Designing a nanobody against a recombinase domain-containing protein

The target is a recombinase domain-containing protein from Gammaproteobacteria.

Target sequence, possibly a single domain: MTRTEHQQHRQHVLNLVYPLVKAGWKIPSYQKAVNYLNAKEIRTARGNPWTRKRLFRFLQNAGYSGLWGLKQLDIAPEIASK

Starting nanobody, numbered sequentially rather than by an antibody scheme: QVQLQESGGGLVQPGGSLRLSCAASGLTISRHAMSWYRQAPGKERELVATTISRVGIVQYADSVKGRFTISRDNAKNTVSLQMNSLKPEDTAVYYCNLRVETPDGAEDYWGQGTQVTVSS

A model of the two together, with the target as the first chain:
């Protein structure tokens, strides 16, 4: 996977998770978000199913504190280019 | 033992400025969300500003956008709130919050609060 493809994949995952955290006033659990991604057959960059720990690490590596941090944004998140 | 200590509150005239500071101990803040909340008498505590971990993204309540600036200094383990163009409706106790997220939930740590009073 090239750097560009990896960034596009990370952005795609954020685009799926962000609406999920914004859909109601309560933040979904990590398990609910994981179930959503796996049911849509969205995999990690390495091709693995999502787990709560993998999603948490993904969000932390993308620069967010977690699902709560993502929910606080007023504008859809973008993967930082730099 | 995680502790948060706010400072910088006080009495100021409308249009004035104050700078709040929050020093954290017992935990490094760099990977966590730091926020300022405020609570006026008879009202619910409301989120004022958040600095989200590592991406440099900040969010503000609409009522303070353009007037307040949140900043963090990970080296000093502090977060600050610069408050400009203060209005009487900004009068409240301001609380520093550290939110530690995990895959299983979140834990909030709070300071004791600092009073900000804006009146002529």

All structures and changes in binding here are computed, and none has been checked by experiment.

1. In the starting design, the first baseline, binder Arg99 rests on target Trp68, and binder Pro103 on target Arg52, Lys53 and Phe56. What does R99N+P103I do? Prediction: The mutant is a poorer predicted binder. Both new residues keep those partners, and the Ile103 backbone adds a hydrogen bond to target Arg52, but binder Ile57 loses target Leu73. Removing proline may loosen the CDR3 loop, though the two replacements cannot be judged separately.

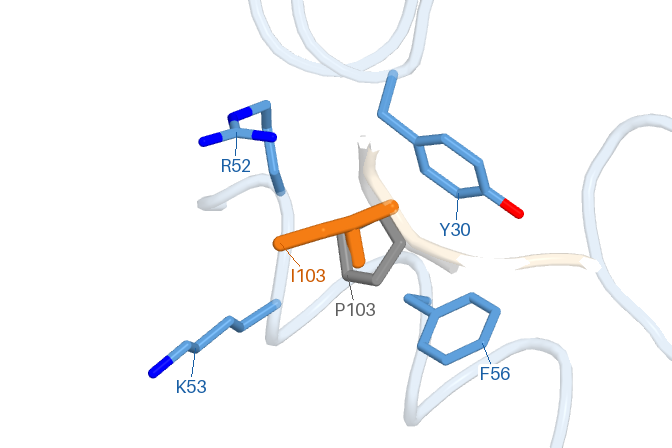
P103I beside target Tyr30, Arg52, Lys53 and Phe56, with the old side chain gray, the new one orange and target residues blue. Dashes in these pictures mark polar contacts in a single prediction; the text counts only contacts that most of the models share.

2. Binder Glu101 hydrogen-bonds to target Ser65 and to the target backbone from Gly66 through Gly69, while binder Pro103 lies against target Arg52, Lys53 and Phe56. How does E101L+P103F fare? Prediction: Predicted binding is much weaker, and the model finds no reliable placement for the nanobody. Leucine's side chain cannot accept hydrogen bonds, a likely cause, although the bulky phenylalanine may contribute.

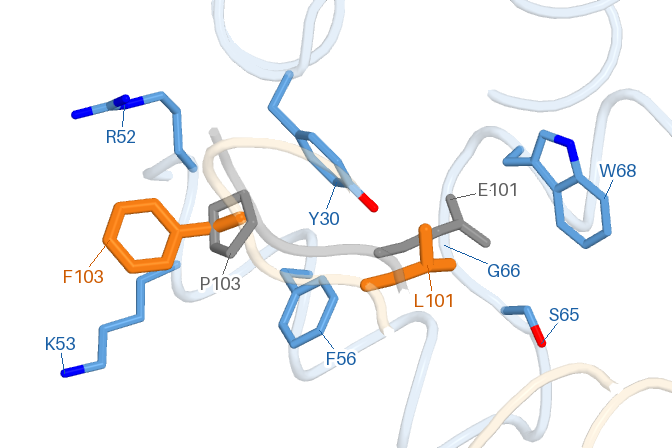
E101L+P103F with target Arg52, Lys53, Phe56, Ser65, Gly66 and Trp68.

3. Binder Arg31 only grazes target Gln60 and Ser65, whereas binder Glu101 bonds along target residues 65 to 69. What follows from R31S+E101D? Prediction: The pair is computed to be highly unfavorable, with no dependable bound structure. Aspartate keeps the charge but is one carbon shorter, which suggests that the carboxylate needs glutamate's reach to meet the target backbone. R31S may share the blame.

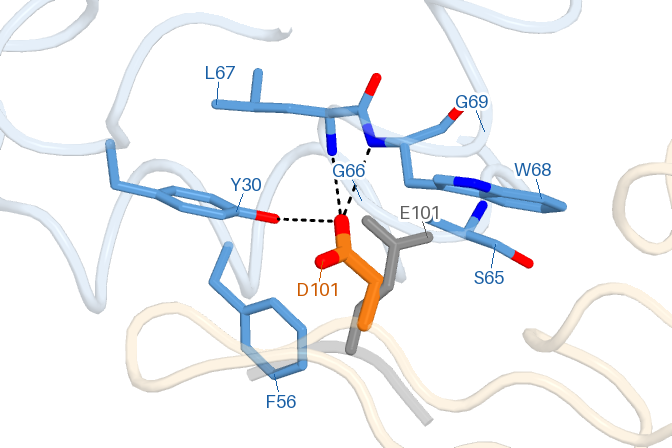
E101D with the target stretch from Ser65 to Gly69.

4. In CDR2, binder Ile52 sits against target Gly69, Gln72 and Leu73, and binder Gln59 brushes target Gln72, Leu73 and Asp74. What is the effect of I52F+Q59L? Prediction: It is predicted to destabilize the complex. Phe52 meets target Ser65 and Gly69, and Leu59 meets target Gln72 and Leu73, but binder Glu101 loses its bonds to the backbone of target Leu67 and Gly69. The ring may crowd the glutamate's site.

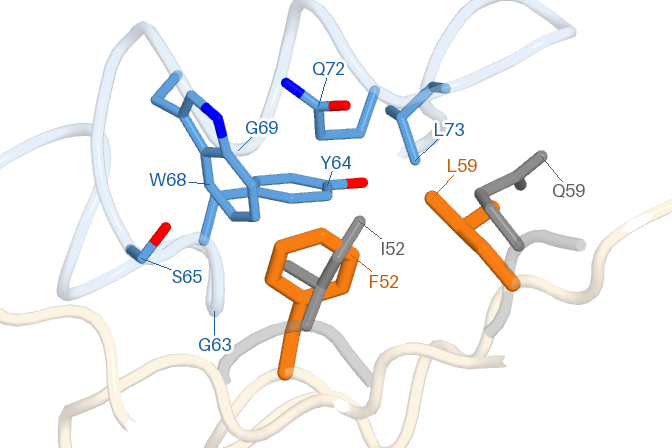
I52F+Q59L with target Ser65, Gly69, Gln72 and Leu73.

5. Binder Ser53 leans on target Tyr64, and binder Thr102 has only faint contact with target Tyr30 and Phe56. How does S53T+T102Y compare with the baseline? Prediction: It is inferior by the score. Thr53 touches target Gly63 as well as Tyr64, while Tyr102 gains nothing from its size. A branched side chain may fit poorly at position 53, but the contacts do not settle the cause.

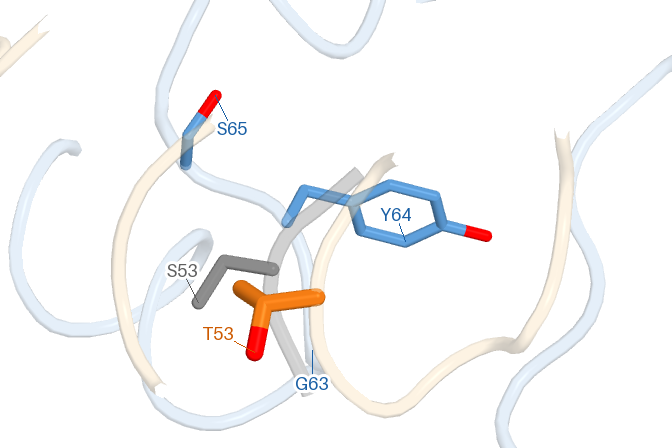
S53T with target Gly63, Tyr64 and Ser65.

6. With binder Ser53 still on target Tyr64, and binder Thr102 at the fringe of target Tyr30 and Phe56, what does S53G+T102S do? Prediction: Predicted binding is stronger, and this mutant becomes the baseline. Gly53 only skims target Gly63, Tyr64 and Ser65, and Ser102 stays peripheral. No added contact explains the gain; glycine may let CDR2 settle more comfortably against the target loop.

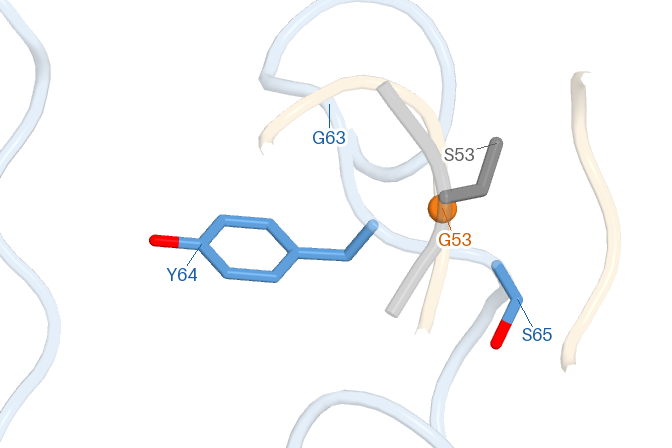
S53G with target Gly63, Tyr64 and Ser65.

7. Binder Val55 contacts target Gly63 and Tyr64 and shares a backbone hydrogen bond with that glycine. What happens with V55K? Prediction: The mutant is a better predicted binder and is carried forward. Lys55 keeps those contacts and adds a hydrogen bond to the backbone of target Ser81, while the backbone of binder Arg31 gains one to target Gln60. Lysine's carbon chain probably replaces valine's packing as its amine reaches a more distant carbonyl.

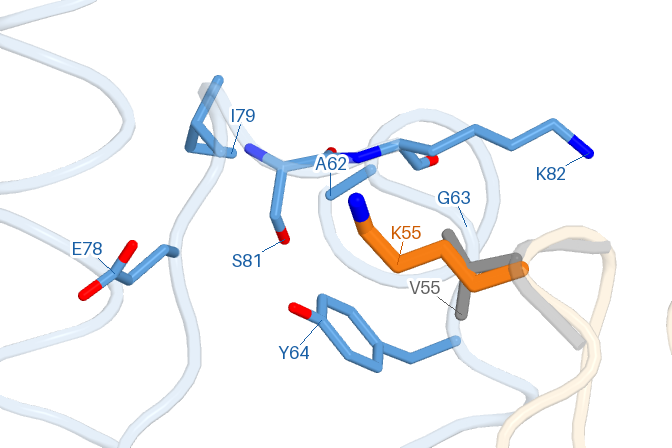
V55K with target Gly63, Tyr64, Glu78, Ile79 and Ser81.

8. Binder Ser35 scarcely reaches target Trp68, and binder Gly53 skims target residues 63 to 65. What comes of S35D+G53S? Prediction: Predicted binding is far weaker. Ser53 leans on target Tyr64 again, while binder Lys55 loses that tyrosine and its backbone bond to target Gly63. Serine may displace the loop, and Asp35, still marginal to the target, may add a poorly accommodated charge.

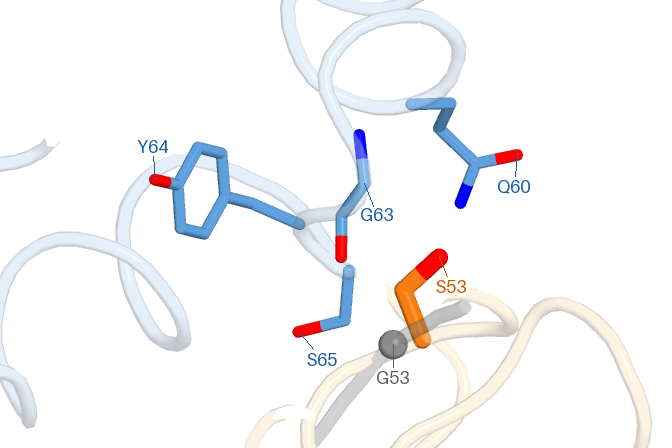
G53S with target Gln60, Gly63, Tyr64 and Ser65.

9. Binder Ala33 presses on target Trp68, and binder Gly53 lies lightly along target residues 63 to 65. How does A33G+G53S fare? Prediction: It is greatly inferior by the score. Gly33 hardly reaches the tryptophan. Ser53 contacts target Tyr64, binder Ile57 loses that ring, and binder Lys55 parts from target Gly63. Losing alanine's methyl group plausibly compounds a disturbance of CDR2.

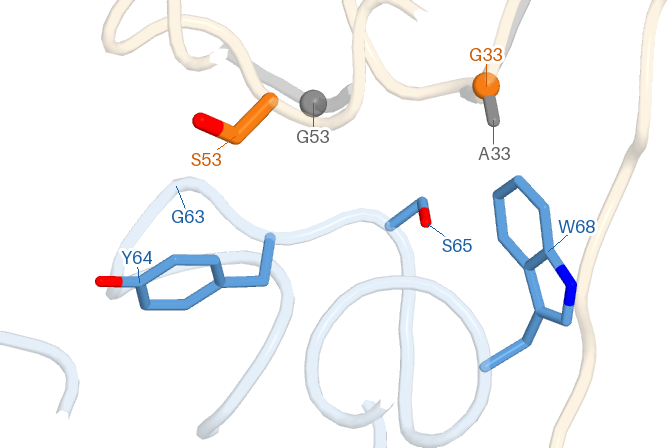
A33G+G53S with target Gly63, Tyr64, Ser65 and Trp68.

10. Binder His32 makes glancing contact with target Gln60 and Ser65, as binder Ser102 does with target Tyr30 and Phe56. What does H32F+S102V do? Prediction: It is predicted to destabilize the complex severely. Both new side chains remain peripheral. Some contacts appear elsewhere, but binder Arg31 loses its bond to target Gln60, and binder Glu101 its bond to target Leu67. The harm may be indirect, through altered loop shape.

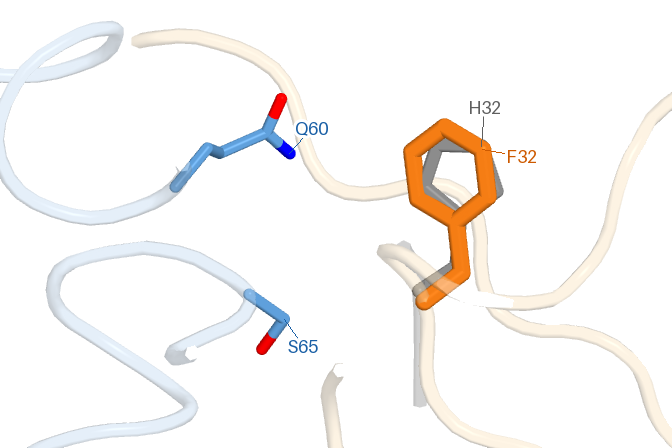
H32F with target Gln60 and Ser65.

11. Binder Gly53 and Ser102 touch the target only lightly, around Tyr64 and Phe56 respectively. What is the result of G53E+S102P? Prediction: The mutant is a much poorer predicted binder and cannot be placed with confidence. Glutamate may lack room at position 53, and proline may distort the backbone next to binder Glu101. Either could be responsible.

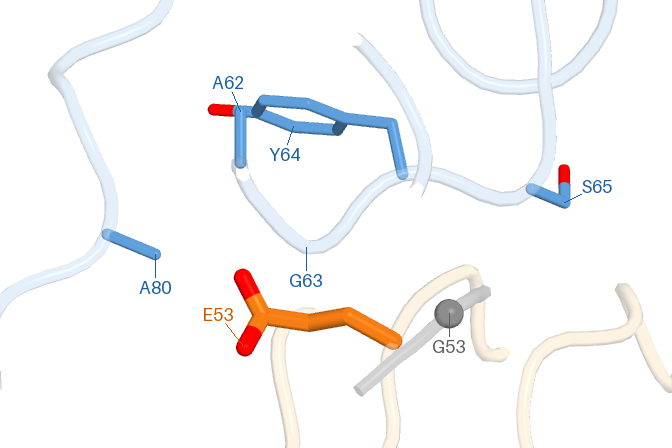
G53E with target Ala62, Gly63, Tyr64, Ser65 and Ala80.

12. In the present baseline, binder Ile52 rests against target Gly69 and Gln72. What does I52S do alone? Prediction: Predicted binding is about the same, and the baseline stays. Ser52 makes little contact, but binder Thr50 now meets target Trp68, binder Ile57 meets target Gln72, and binder Gln59 hydrogen-bonds to target Asp74. These neighbors appear to compensate for the missing isoleucine.

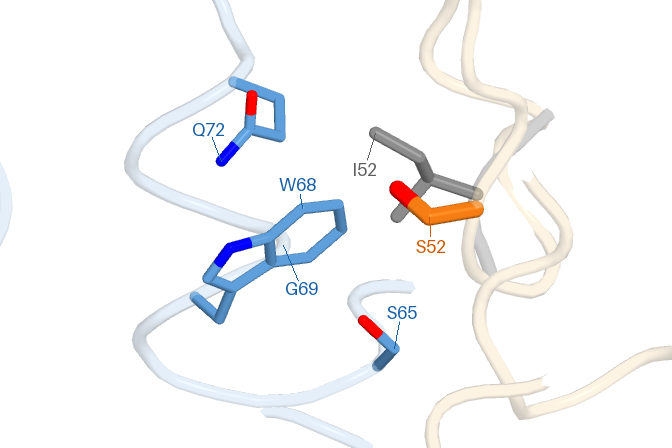
I52S with target Ser65, Trp68, Gly69 and Gln72.

13. Binder Ile52 contacts target Gly69 and Gln72, while binder Lys55 engages target Gly63, Tyr64 and Ser81. How does I52Q+K55D compare? Prediction: It is roughly level by the score and is not adopted. Asp55 has no lasting contact, whereas Gln52 hydrogen-bonds to target Ser65 and Gly69, and binder Lys65 forms a salt bridge with target Asp74. The new polar contacts may offset the loss at position 55.

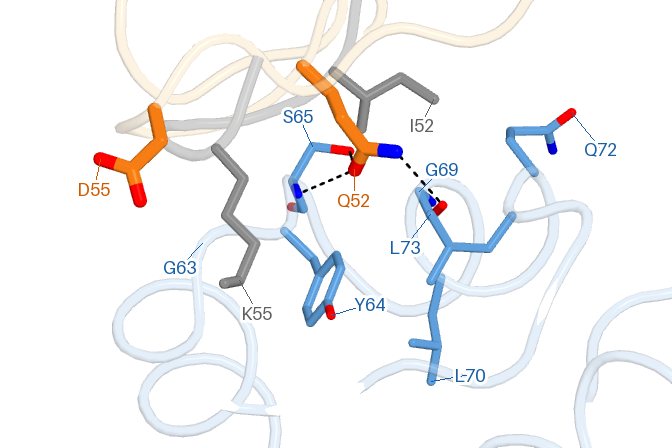
I52Q+K55D with target Gly63, Tyr64, Ser65, Gly69 and Gln72.

14. Binder Gly53 grazes target Gly63, Tyr64 and Ser65. What does G53S do by itself? Prediction: The replacement is computed to be unfavorable. Ser53 packs against target Gly63 and Tyr64 and hydrogen-bonds to the glycine's backbone, but binder Lys55 loses its own bond there and its contact with the tyrosine. This isolates a preference for glycine in this baseline, probably because serine gains contacts at its neighbor's expense.

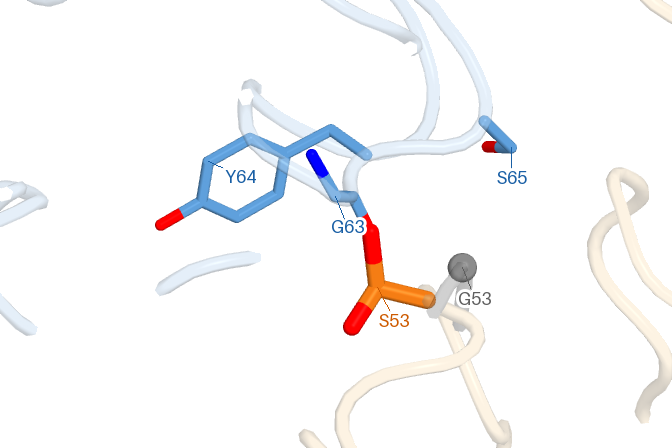
G53S with target Gly63, Tyr64 and Ser65.

15. G53A adds a methyl group where binder Gly53 skims target residues 63 to 65. How does the complex respond? Prediction: Predicted binding is weaker. Ala53 rests on target Tyr64 and Ser65, but binder Arg54 loses its backbone bond to target Gly63, and binder Lys55 its bond to target Ser81. Even a methyl group seems to shift the loop, whether through bulk or reduced backbone freedom.

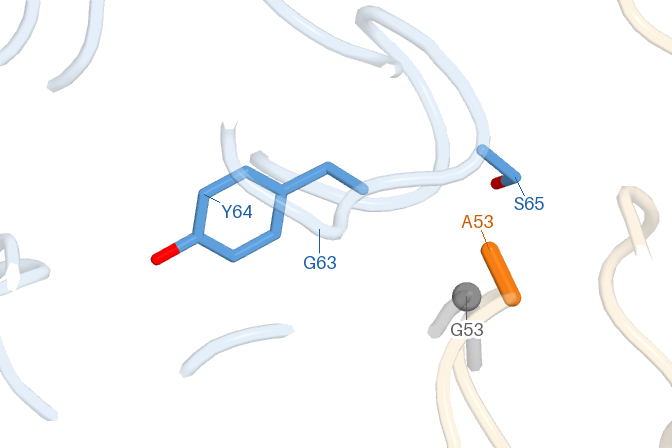
G53A with target Gly63, Tyr64 and Ser65.

16. Binder Ser35 lies at the edge of target Trp68, and binder Ile52 against target Gly69 and Gln72. What follows from S35R+I52Y? Prediction: The mutant is a poorer predicted binder. Arg35 reaches the tryptophan, and Tyr52 hydrogen-bonds to the backbone of target Gly69 while touching target Gln72 and Leu73. These added contacts do not explain the decline; fitting two large side chains may carry a cost.

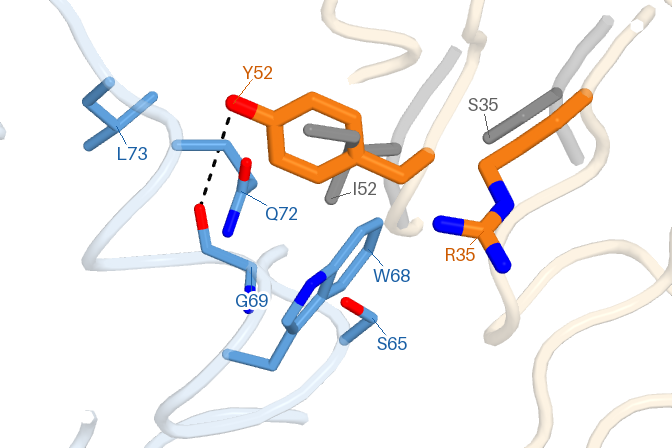
S35R+I52Y with target Trp68, Gly69, Gln72 and Leu73.

17. Binder Lys55 lies along target Gly63 and Tyr64 and bonds to the backbones of target Gly63 and Ser81. What does K55A do? Prediction: It is predicted to destabilize the complex. Ala55 retains the contacts with target Gly63 but reaches neither Tyr64 nor Ser81. This supports the inference that lysine's value lies in its long, amine-tipped side chain.

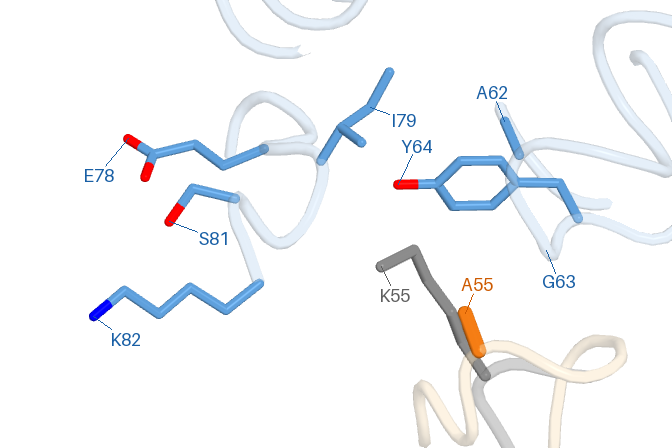
K55A with target Gly63, Tyr64, Glu78, Ile79 and Ser81.

18. Binder Thr50 just brushes target Trp68, and binder Val58 has no persistent target contact. How does T50I+V58A fare? Prediction: It is superior by the score and becomes the baseline. Ile50 packs against the tryptophan, while Ala58 stays off the target. Binder Lys55 gains a bond to the backbone of target Ile79, and binder Gln59 engages target Gln72 and Leu73. Better nonpolar cover of the indole ring is a likely reason, though neither replacement is tested alone.

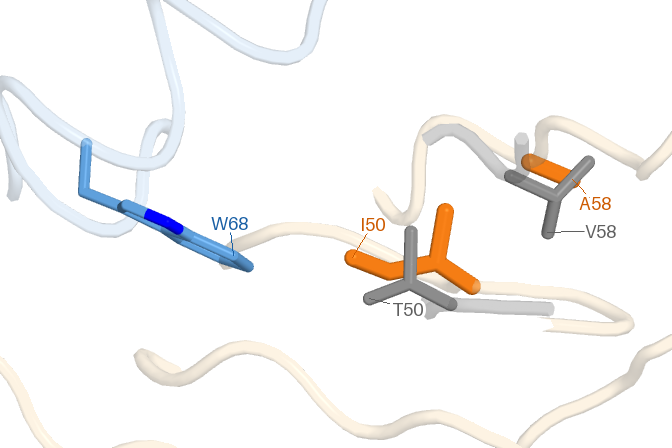
T50I+V58A with target Trp68.

The best design overall carries T50I+S53G+V55K+V58A+T102S and is a far better predicted binder than the start, with a confidently modelled interface.

Final sequence: QVQLQESGGGLVQPGGSLRLSCAASGLTISRHAMSWYRQAPGKERELVAITIGRKGIAQYADSVKGRFTISRDNAKNTVSLQMNSLKPEDTAVYYCNLRVESPDGAEDYWGQGTQVTVSS

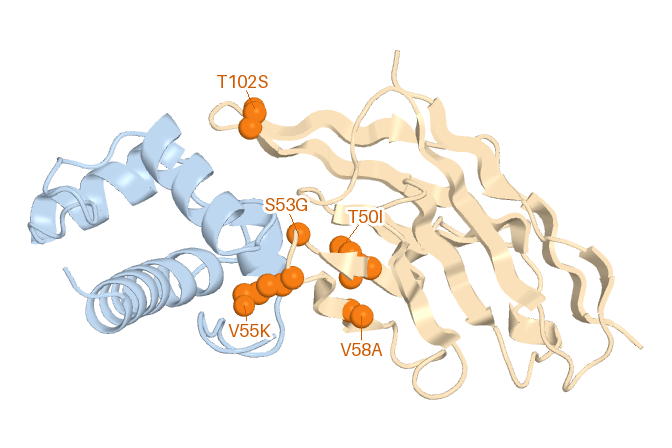
The final complex, with the target pale blue, the binder pale orange and side chains that differ from the start as orange spheres.

The predictions favor a binder with glutamate at position 101, long enough to hydrogen-bond along target Ser65 to Gly69, and with Ala33, Ile50 and Arg99 packed around target Trp68. In CDR2 they favor glycine at 53 and lysine at 55, which apparently let the loop lie against target Gly63 and Tyr64 while reaching the backbone of target Glu78, Ile79 and Ser81. Binder Ile57 adds nonpolar contact with target Tyr64 and Leu73, and binder Gln59 bonds to the backbone of target Gln72 and Asp74. In CDR3, Pro103 sits on target Arg52, Lys53 and Phe56, and the binder's acidic Asp104 pairs with that arginine.

Binder position 52 tolerates serine, and glutamine when paired with K55D. The clearest things to avoid are a side chain at 53 and trimming Lys55 to alanine. On the less certain evidence of paired replacements, the predictions also disfavor changing Glu101 or Pro103, aromatic residues at 32 or 52, and charges at 35. Added contacts can be a poor trade when they displace existing hydrogen bonds to the target's backbone.